Student: The target is a DUF1657 domain-containing protein from Clostridium, possibly just one domain of it: MNCYEAMKRMLEIDSKMLELGKLLANAKTVDDKARYEASIDTLELEFIKLKHQLQFTELNTNNPLNL

The starting binder is an antibody Fv: VH: QVQLQQSGPRLVRPSQTLSLTCAISGDSVTNDDVSWSWIRQSPSRGLEWLGRTDTLLPWRNKYAVSVESRITVNPDTSRNQFTLQLNSVTPEDTALYYCARAPLTESGSEPFDYWGQGTLVTVSS VL: QSALTQPASVSGSPGQSITISCTGTSSDLGSDSYVHWYQQHPDKAPKVLLYENSKRASGVSSRFSGSKSGNTASLTISGLQAEDQADYHCQSLTSNRRAVFGGGTKLTVL

The two are predicted to dock like this:
Amino acid sequence: MNCYEAMKRMLEIDSKMLELGKLLANAKTVDDKARYEASIDTLELEFIKLKHQLQFTELNTNNPLNL
Amino acid sequence: QVQLQQSGPRLVRPSQTLSLTCAISGDSVTNDDVSWSWIRQSPSRGLEWLGRTDTLLPWRNKYAVSVESRITVNPDTSRNQFTLQLNSVTPEDTALYYCARAPLTESGSEPFDYWGQGTLVTVSS
Amino acid sequence: QSALTQPASVSGSPGQSITISCTGTSSDLGSDSYVHWYQQHPDKAPKVLLYENSKRASGVSSRFSGSKSGNTASLTISGLQAEDQADYHCQSLTSNRRAVFGGGTKLTVL
């Protein structure tokens, strides 16, 4: 996975966690609450890992778009 | 230097709400690289984590199962602090209460790297 | 009952090595989880000593070392000194990301 793919994945994760957060807030059963929490926890761990990998990556500013 | 300064009452009557405040200096309660927790300590139960909040994902608040029906932890961005509210207290809630910060490490583990000074709260008539 | 089990007390003489154990279930301290260790002197807040099984916090002496195997973590203090007399706590996250602590170990330096 390159940095652009990591960034797109982080944006996707953020959107998914927001939607799962809404589902969690409206959950009616203990089983649904647990399932939504587990899904959010898994996504959050992936997000944190990607964030750490990107924090020390420098952008190439010399000529990024010269195709 | 990060410092956590606690304040709040030291005596609470049964059935009332315990409210504590943790003021942050040297960091921001909105820092998305950390989480903010309340932990208590008693001779009978040792250290007991109660709950945490972060300001990026307020729906991500988690609480210990033992207290989750009675607890709220909230950030206050305007005062750079976070609070504990524990409802319907009993003498079993008598403890030394700490606030603490945890970095969100690459492993997703949450070590508590800075602690407040502690507030001894007694619940009695 | 503490979720993580530690011995209530250990003792040693200056210059000796001691080890404090921390054991949990696989959901509390399994192969995919990390343990952290805290030192607590009387009337003071806990201070992080080791994190992520074996990493030393800033300013912590190399006399402190840690390991984890299976559901058991260990804190080892070599070259024991009087200032090491304190309470020691282990901590992890459960599989549903709630923090849990051991019951604590009182270290006495004789």
């Amino acid at each position: 996975m390159n940095c652009y793919e990591a960034m797109k994945r982080m944006l996707e994760i953020d959107s998914k966690m927001l939607e799962l957060g809404k589902l969690l807030a409206n959950a009616k059963t203990v089983d649904d609450k647990a399932r939504y929490e587990a899904s959010i926890d898994t996504l959050e761990l992936e997000f944190i890992k990607l964030k750490h990998q990107l924090q020390f990556t420098e952008l190439n500013t010399n000529n990024p778009l010269n195709l | 230097q990060v410092q956590l300064q606690q304040s709040g009452p030291r005596l609470v009557r049964p059935s009332q709400t315990l409210s504590l405040t943790c003021a942050i200096s040297g960091d921001s309660v909105t820092n998305d690289d950390v989480s903010w927790s309340w932990i208590r300590q008693s001779p009978s139960r040792g250290l007991e984590w109660l709950g945490r909040t972060d300001t990026l994902l307020p729906w991500r608040n988690k609480y210990a199962v033992s207290v989750e029906s009675r607890i709220t932890v909230n950030p206050d961005t305007s005062r750079n602090q976070f609070t504990l509210q524990l409802n319907s207290v009993t003498p079993e809630d008598t403890a030394l209460y700490y606030c603490a910060r945890a970095p969100l490490t690459e492993s997703g583990s949450e070590p508590f790297d800075y602690w407040g000074q502690g507030t001894l709260v007694t619940v009695s008539s | 009952q503490s979720a993580l089990t530690q011995p209530a007390s250990v003792s040693g003489s200056p210059g000796q090595s001691i080890t404090i154990s921390c054991t949990g279930t696989s959901s509390d301290l399994g192969s995919d989880s990390y343990v952290h260790w805290y030192q607590q002197h009387p009337d003071k807040a806990p201070k992080v000593l080791l994190y992520e099984n074996s990493k030393r916090a800033s300013g912590v002496s190399s006399r402190f070392s840690g390991s984890k195997s299976g559901n058991t973590a260990s804190l080892t203090i070599s070259g024991l000194q009087a200032e090491d007399q304190a309470d020691y706590h282990c901590q992890s996250l459960t599989s549903n990301r709630r923090a849990v602590f051991g019951g604590g170990t009182k270290l006495t330096v004789l």

How does it sit?

Tutor: Every structure and binding change here is computed, not measured. H: and L: mark the binder's heavy and light chains, target residues have no prefix, and numbering is sequential along each chain.

H:D32 and H:D33 form salt bridges with K51. H:W59 lies against M17, G21 and I40, while H:L104 and H:E106 meet H52. An acidic stretch pairs with basic residues: E37 with L:R98, D41 with H:K62, and D41 and E44 with H:R60. L:R97 rests against D41 and L45, and H:D54 sits near the like-charged E44.

Student: H:T30 in CDR-H1 has no lasting contact, and H:S107 and H:G108 in CDR-H3 graze L45. Is H:T30S+H:S107D+H:G108F a poorer binder than the starting design?

Tutor: No, it is predicted to be equivalent, so it is not kept. H:F108 settles against L45 while L:R97 leaves it, perhaps an even trade.

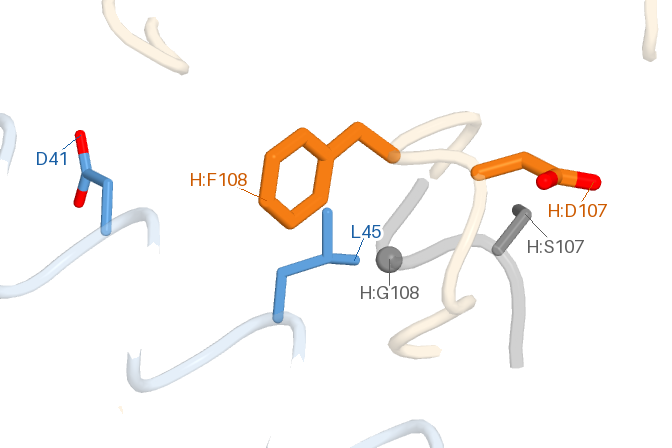
H:G108F and H:S107D near D41 and L45, with old side chains gray, new ones orange and target residues blue. Only one of the repeated predictions is pictured each time, with dashes for its possible hydrogen bonds; the text goes by what most predictions agree on, which may be fewer bonds.

Student: H:L57 in CDR-H2 brushes M17 and E44. Is H:L57V worth pursuing?

Tutor: Not for binding, which is modelled as about unchanged. Valine rests on M17, so either hydrophobic side chain seems to serve. Leucine stays.

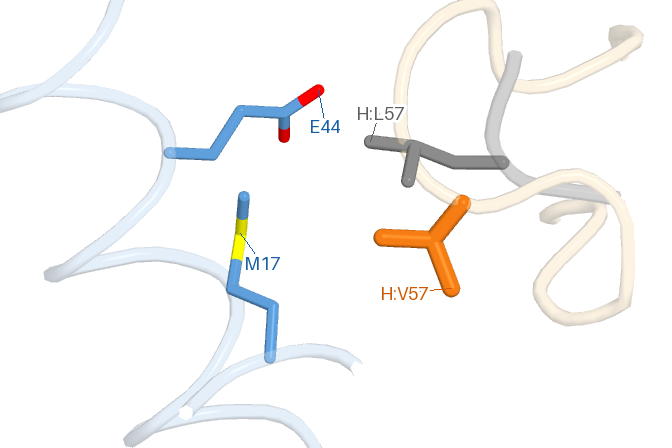
H:L57V beside M17 and E44.

Student: H:T55 in CDR-H2 makes no stable contact. Would H:T55S hurt how the binder sticks?

Tutor: No, it is expected to help, and this variant becomes the working design. Serine also stays off the target, but H:L56 now meets I48, H:L57 meets D14 and H:E106 meets K49. Losing a methyl group may let the loop settle closer.

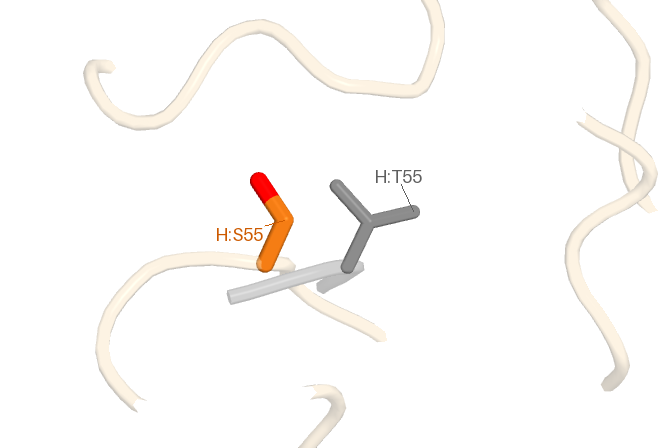
H:T55S, with the old binder overlaid on the new pose and no target residue close enough to draw.

Student: H:D32 in CDR-H1 holds K51 by a salt bridge and a backbone hydrogen bond. Is H:D32Y a poorer binder than the working design?

Tutor: Yes, it is predicted to be far poorer. No reliable pose emerges, so its contacts are unknown. A bulky, neutral ring probably cannot replace the charge facing that lysine.

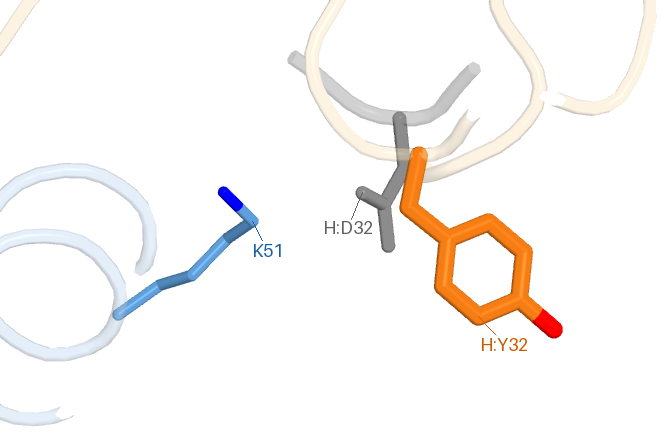
H:D32Y beside K51.

Student: H:R52 in CDR-H2 just reaches E44. Is H:R52M worth pursuing?

Tutor: Not for predicted binding, which hardly moves, so arginine stays. Methionine makes no lasting contact, and gains and losses along the loop may cancel.

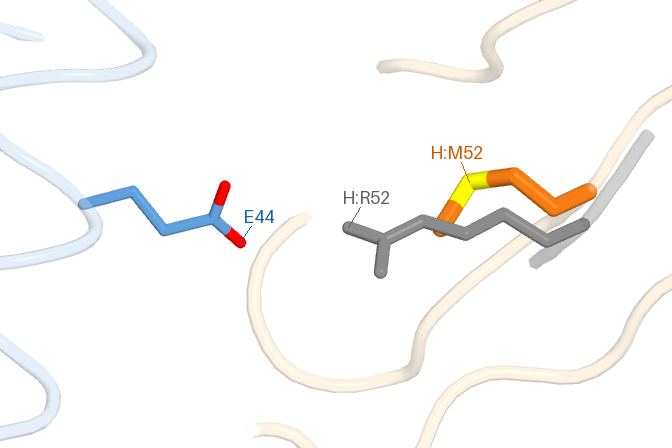
H:R52M near E44.

Student: H:S107 and H:G108 skim L45, and L:N96 in CDR-L3 skims D41. Would H:S107D+H:G108F+L:N96S hurt?

Tutor: Yes, it is predicted to hurt. H:F108 lies on L45, H:D107 has no firm partner and L:S96 still skims D41. The heavy-chain pair appears in the earlier equivalent variant too, but with different surrounding residues, so the cause is unclear.

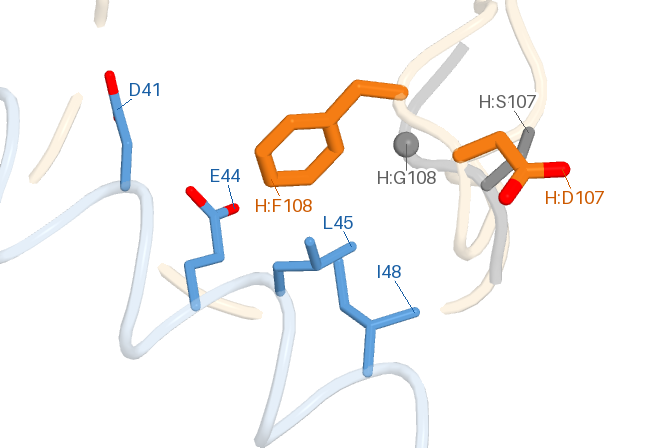
H:G108F and H:S107D with D41, E44, L45 and I48.

Student: L:R97 in CDR-L3 leans on D41. Is L:R97Y a poorer binder?

Tutor: Yes, far poorer in the prediction, and it cannot be placed with confidence. Arginine's positive charge probably suits this acidic patch better than a neutral ring does.

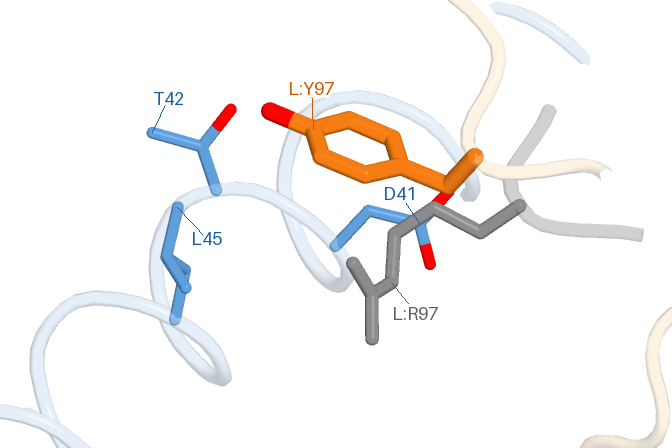
L:R97Y with D41, T42 and L45.

Student: H:L104 in CDR-H3 makes a backbone hydrogen bond to H52. Is H:L104Y worth pursuing?

Tutor: No, it is expected to bind worse. Tyrosine presses on I48, but the hydrogen bond disappears, and H:L56 and H:L57 lose contacts. The larger ring may shift the binder.

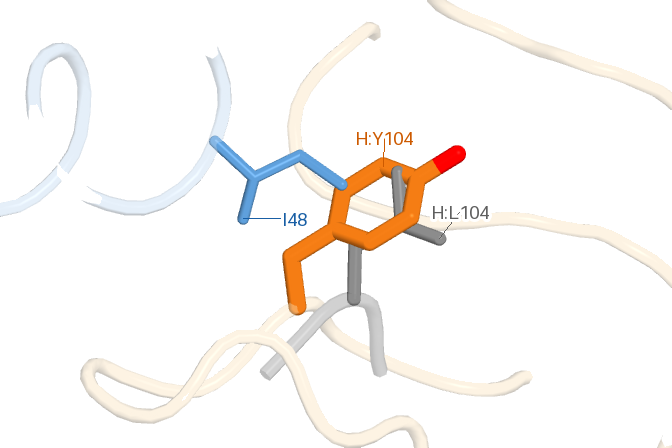
H:L104Y beside I48.

Student: H:D33 in CDR-H1 pairs with K51 and hydrogen-bonds to Q55. Would H:D33L hurt?

Tutor: Yes, it is predicted to hurt badly. Leucine touches Q55 but can form neither polar interaction, and new packing by H:L104 apparently cannot compensate.

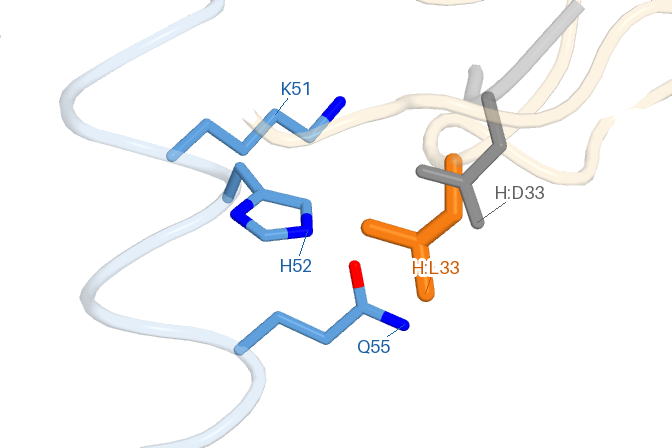
H:D33L with K51, H52 and Q55.

Student: H:E106 in CDR-H3 lies against K49 and H52. Is H:E106P a poorer binder?

Tutor: No, it is predicted to be better, and it joins H:T55S in the working design. Proline touches the same residues, so contacts do not explain the gain. Its ring may stiffen the loop in a useful shape.

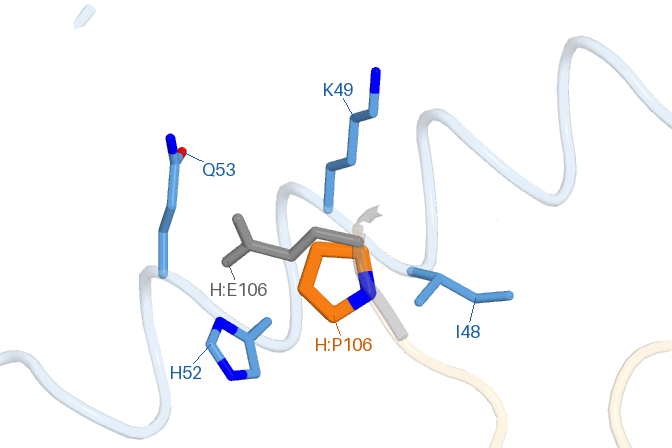
H:E106P with I48, K49, H52 and Q53.

Student: H:V29 in CDR-H1 has no regular partner, H:L57 touches M17, and H:P106 touches K49 and H52. Is H:V29I+H:L57I+H:P106E worth pursuing?

Tutor: No, its computed binding is far worse. H:I29 stays off the target, H:I57 keeps M17, and H:E106 hydrogen-bonds to H52 but leaves K49. Losing proline probably contributes, though the isoleucines may too.

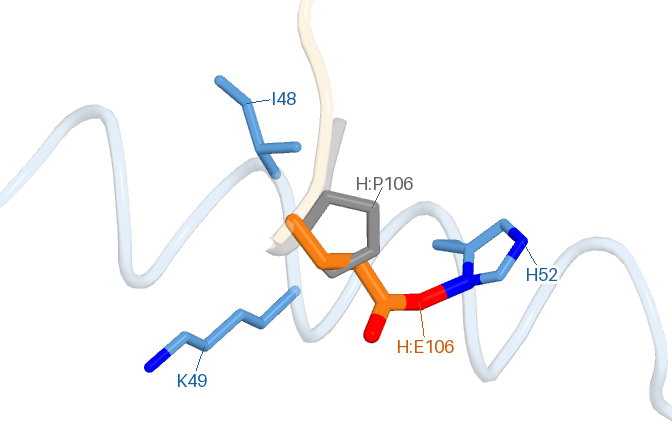
H:P106E with I48, K49 and H52.

Student: H:G108 only grazes L45. Would H:G108L hurt?

Tutor: Yes, it is expected to hurt, even though leucine sits against L45. The loop may need glycine's small size or backbone freedom; neither variant with phenylalanine here brings a gain.

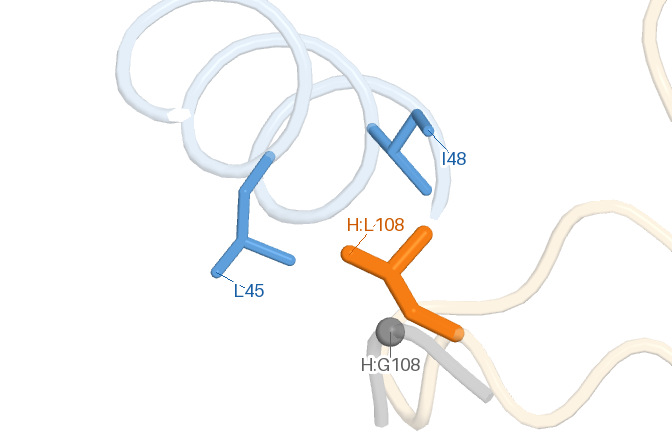
H:G108L with L45 and I48.

Student: H:L56 in CDR-H2 nestles against E44, F47 and I48. Is H:L56A a poorer binder?

Tutor: Yes, it is modelled as poorer. Alanine loses those contacts, and H:L57 leaves M17. A methyl group is probably too short to cover this largely hydrophobic patch.

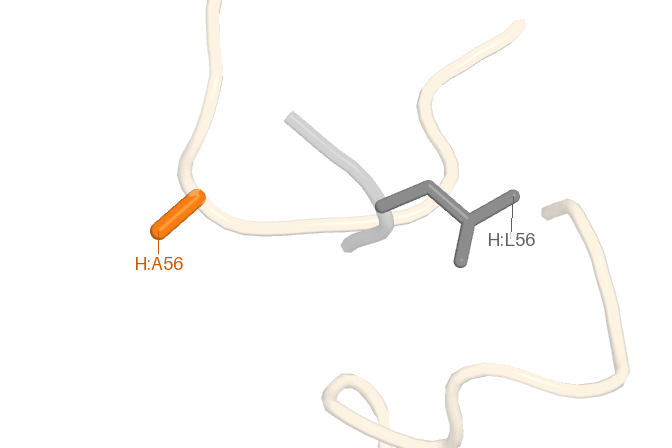
H:L56A, with the old binder overlaid on the new pose and no target residue close enough to draw.

Student: H:D54 in CDR-H2 sits near E44, H:P106 meets K49 and H52, and L:N96 brushes D41. Is H:D54N+H:P106E+L:N96S worth pursuing?

Tutor: No, it is predicted to bind worse. The new residues keep similar neighbours, and asparagine removes the like-charge pairing, but H:R52 and H:R60 lose salt bridges to E44. That loss or the missing proline could be responsible.

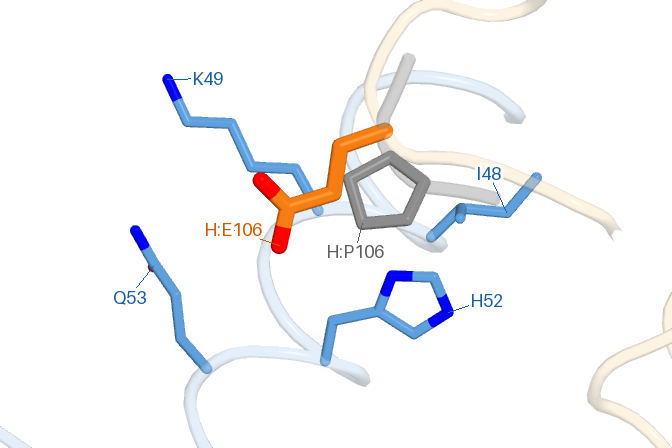
H:P106E with I48, K49, H52 and Q53.

Student: L:Y34 in CDR-L1 has no sustained contact with the target. Would L:Y34P hurt?

Tutor: Yes, the predicted loss is large. Proline makes no contact either, and E44 trades its salt bridge with H:R52 for one with L:R97, which hardly explains the size. Proline may distort the backbone here.

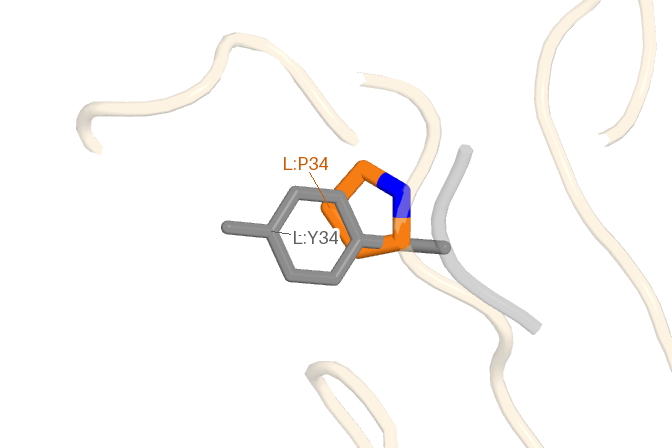
L:Y34P, with no target residue close enough to draw.

Student: H:D54 is near E44, H:R60 in CDR-H2 bridges to D41 and E44, and H:E110 in CDR-H3 has no stable contact. Is H:D54N+H:R60A+H:E110R a poorer binder?

Tutor: No, it is predicted to be better, and it becomes the working design. H:N54 brushes E44, H:R110 brushes I48 and H:W59 gains L18, although H:A60 and H:R52 now lack salt bridges. Removing two acidic residues may ease repulsion from the target's acidic stretch, but no single substitution can be credited.

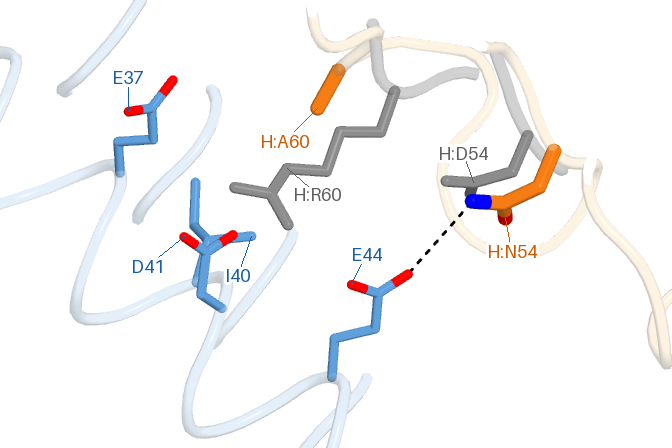
H:R60A and H:D54N with E37, I40, D41 and E44.

Student: Which design is best overall?

Tutor: The one carrying H:D54N+H:T55S+H:R60A+H:E106P+H:E110R. It is predicted to bind far better than the start, with moderate confidence in its interface: VH: QVQLQQSGPRLVRPSQTLSLTCAISGDSVTNDDVSWSWIRQSPSRGLEWLGRTNSLLPWANKYAVSVESRITVNPDTSRNQFTLQLNSVTPEDTALYYCARAPLTPSGSRPFDYWGQGTLVTVSS VL: QSALTQPASVSGSPGQSITISCTGTSSDLGSDSYVHWYQQHPDKAPKVLLYENSKRASGVSSRFSGSKSGNTASLTISGLQAEDQADYHCQSLTSNRRAVFGGGTKLTVL

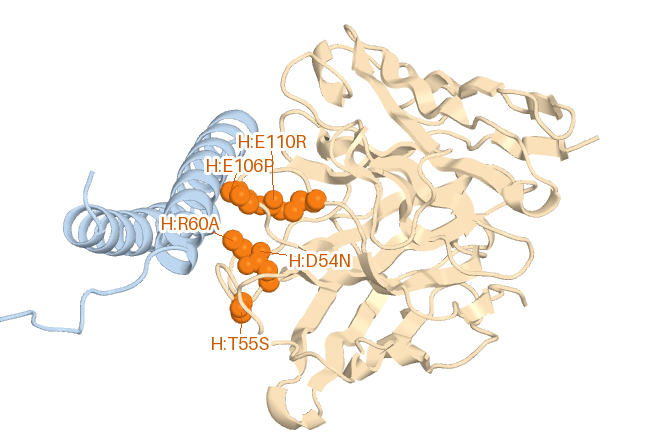
The whole final complex, with the target pale blue, the binder pale orange and side chains that differ from the start as orange spheres.

Student: What does this target want from a binder?

Tutor: The predictions favor matching charges on either side of a hydrophobic patch on its helices. Acidic H:D32 and H:D33 face K51, while basic H:K62, L:R97 and L:R98 face E37 and D41. H:L56 needs enough hydrophobic bulk to reach F47 and I48, with H:L57 and H:W59 covering M17 and its neighbours. The roles of H:W59, H:K62 and L:R98 rest on modelled contacts alone.

They also favor serine at H:55, proline at H:106 and H:D54N+H:R60A+H:E110R as a set. They disfavor replacing the charges at H:32, H:33 or L:97 with bulky neutral residues, enlarging H:L104 or H:G108, and placing proline at L:34. An added contact does not by itself improve predicted binding.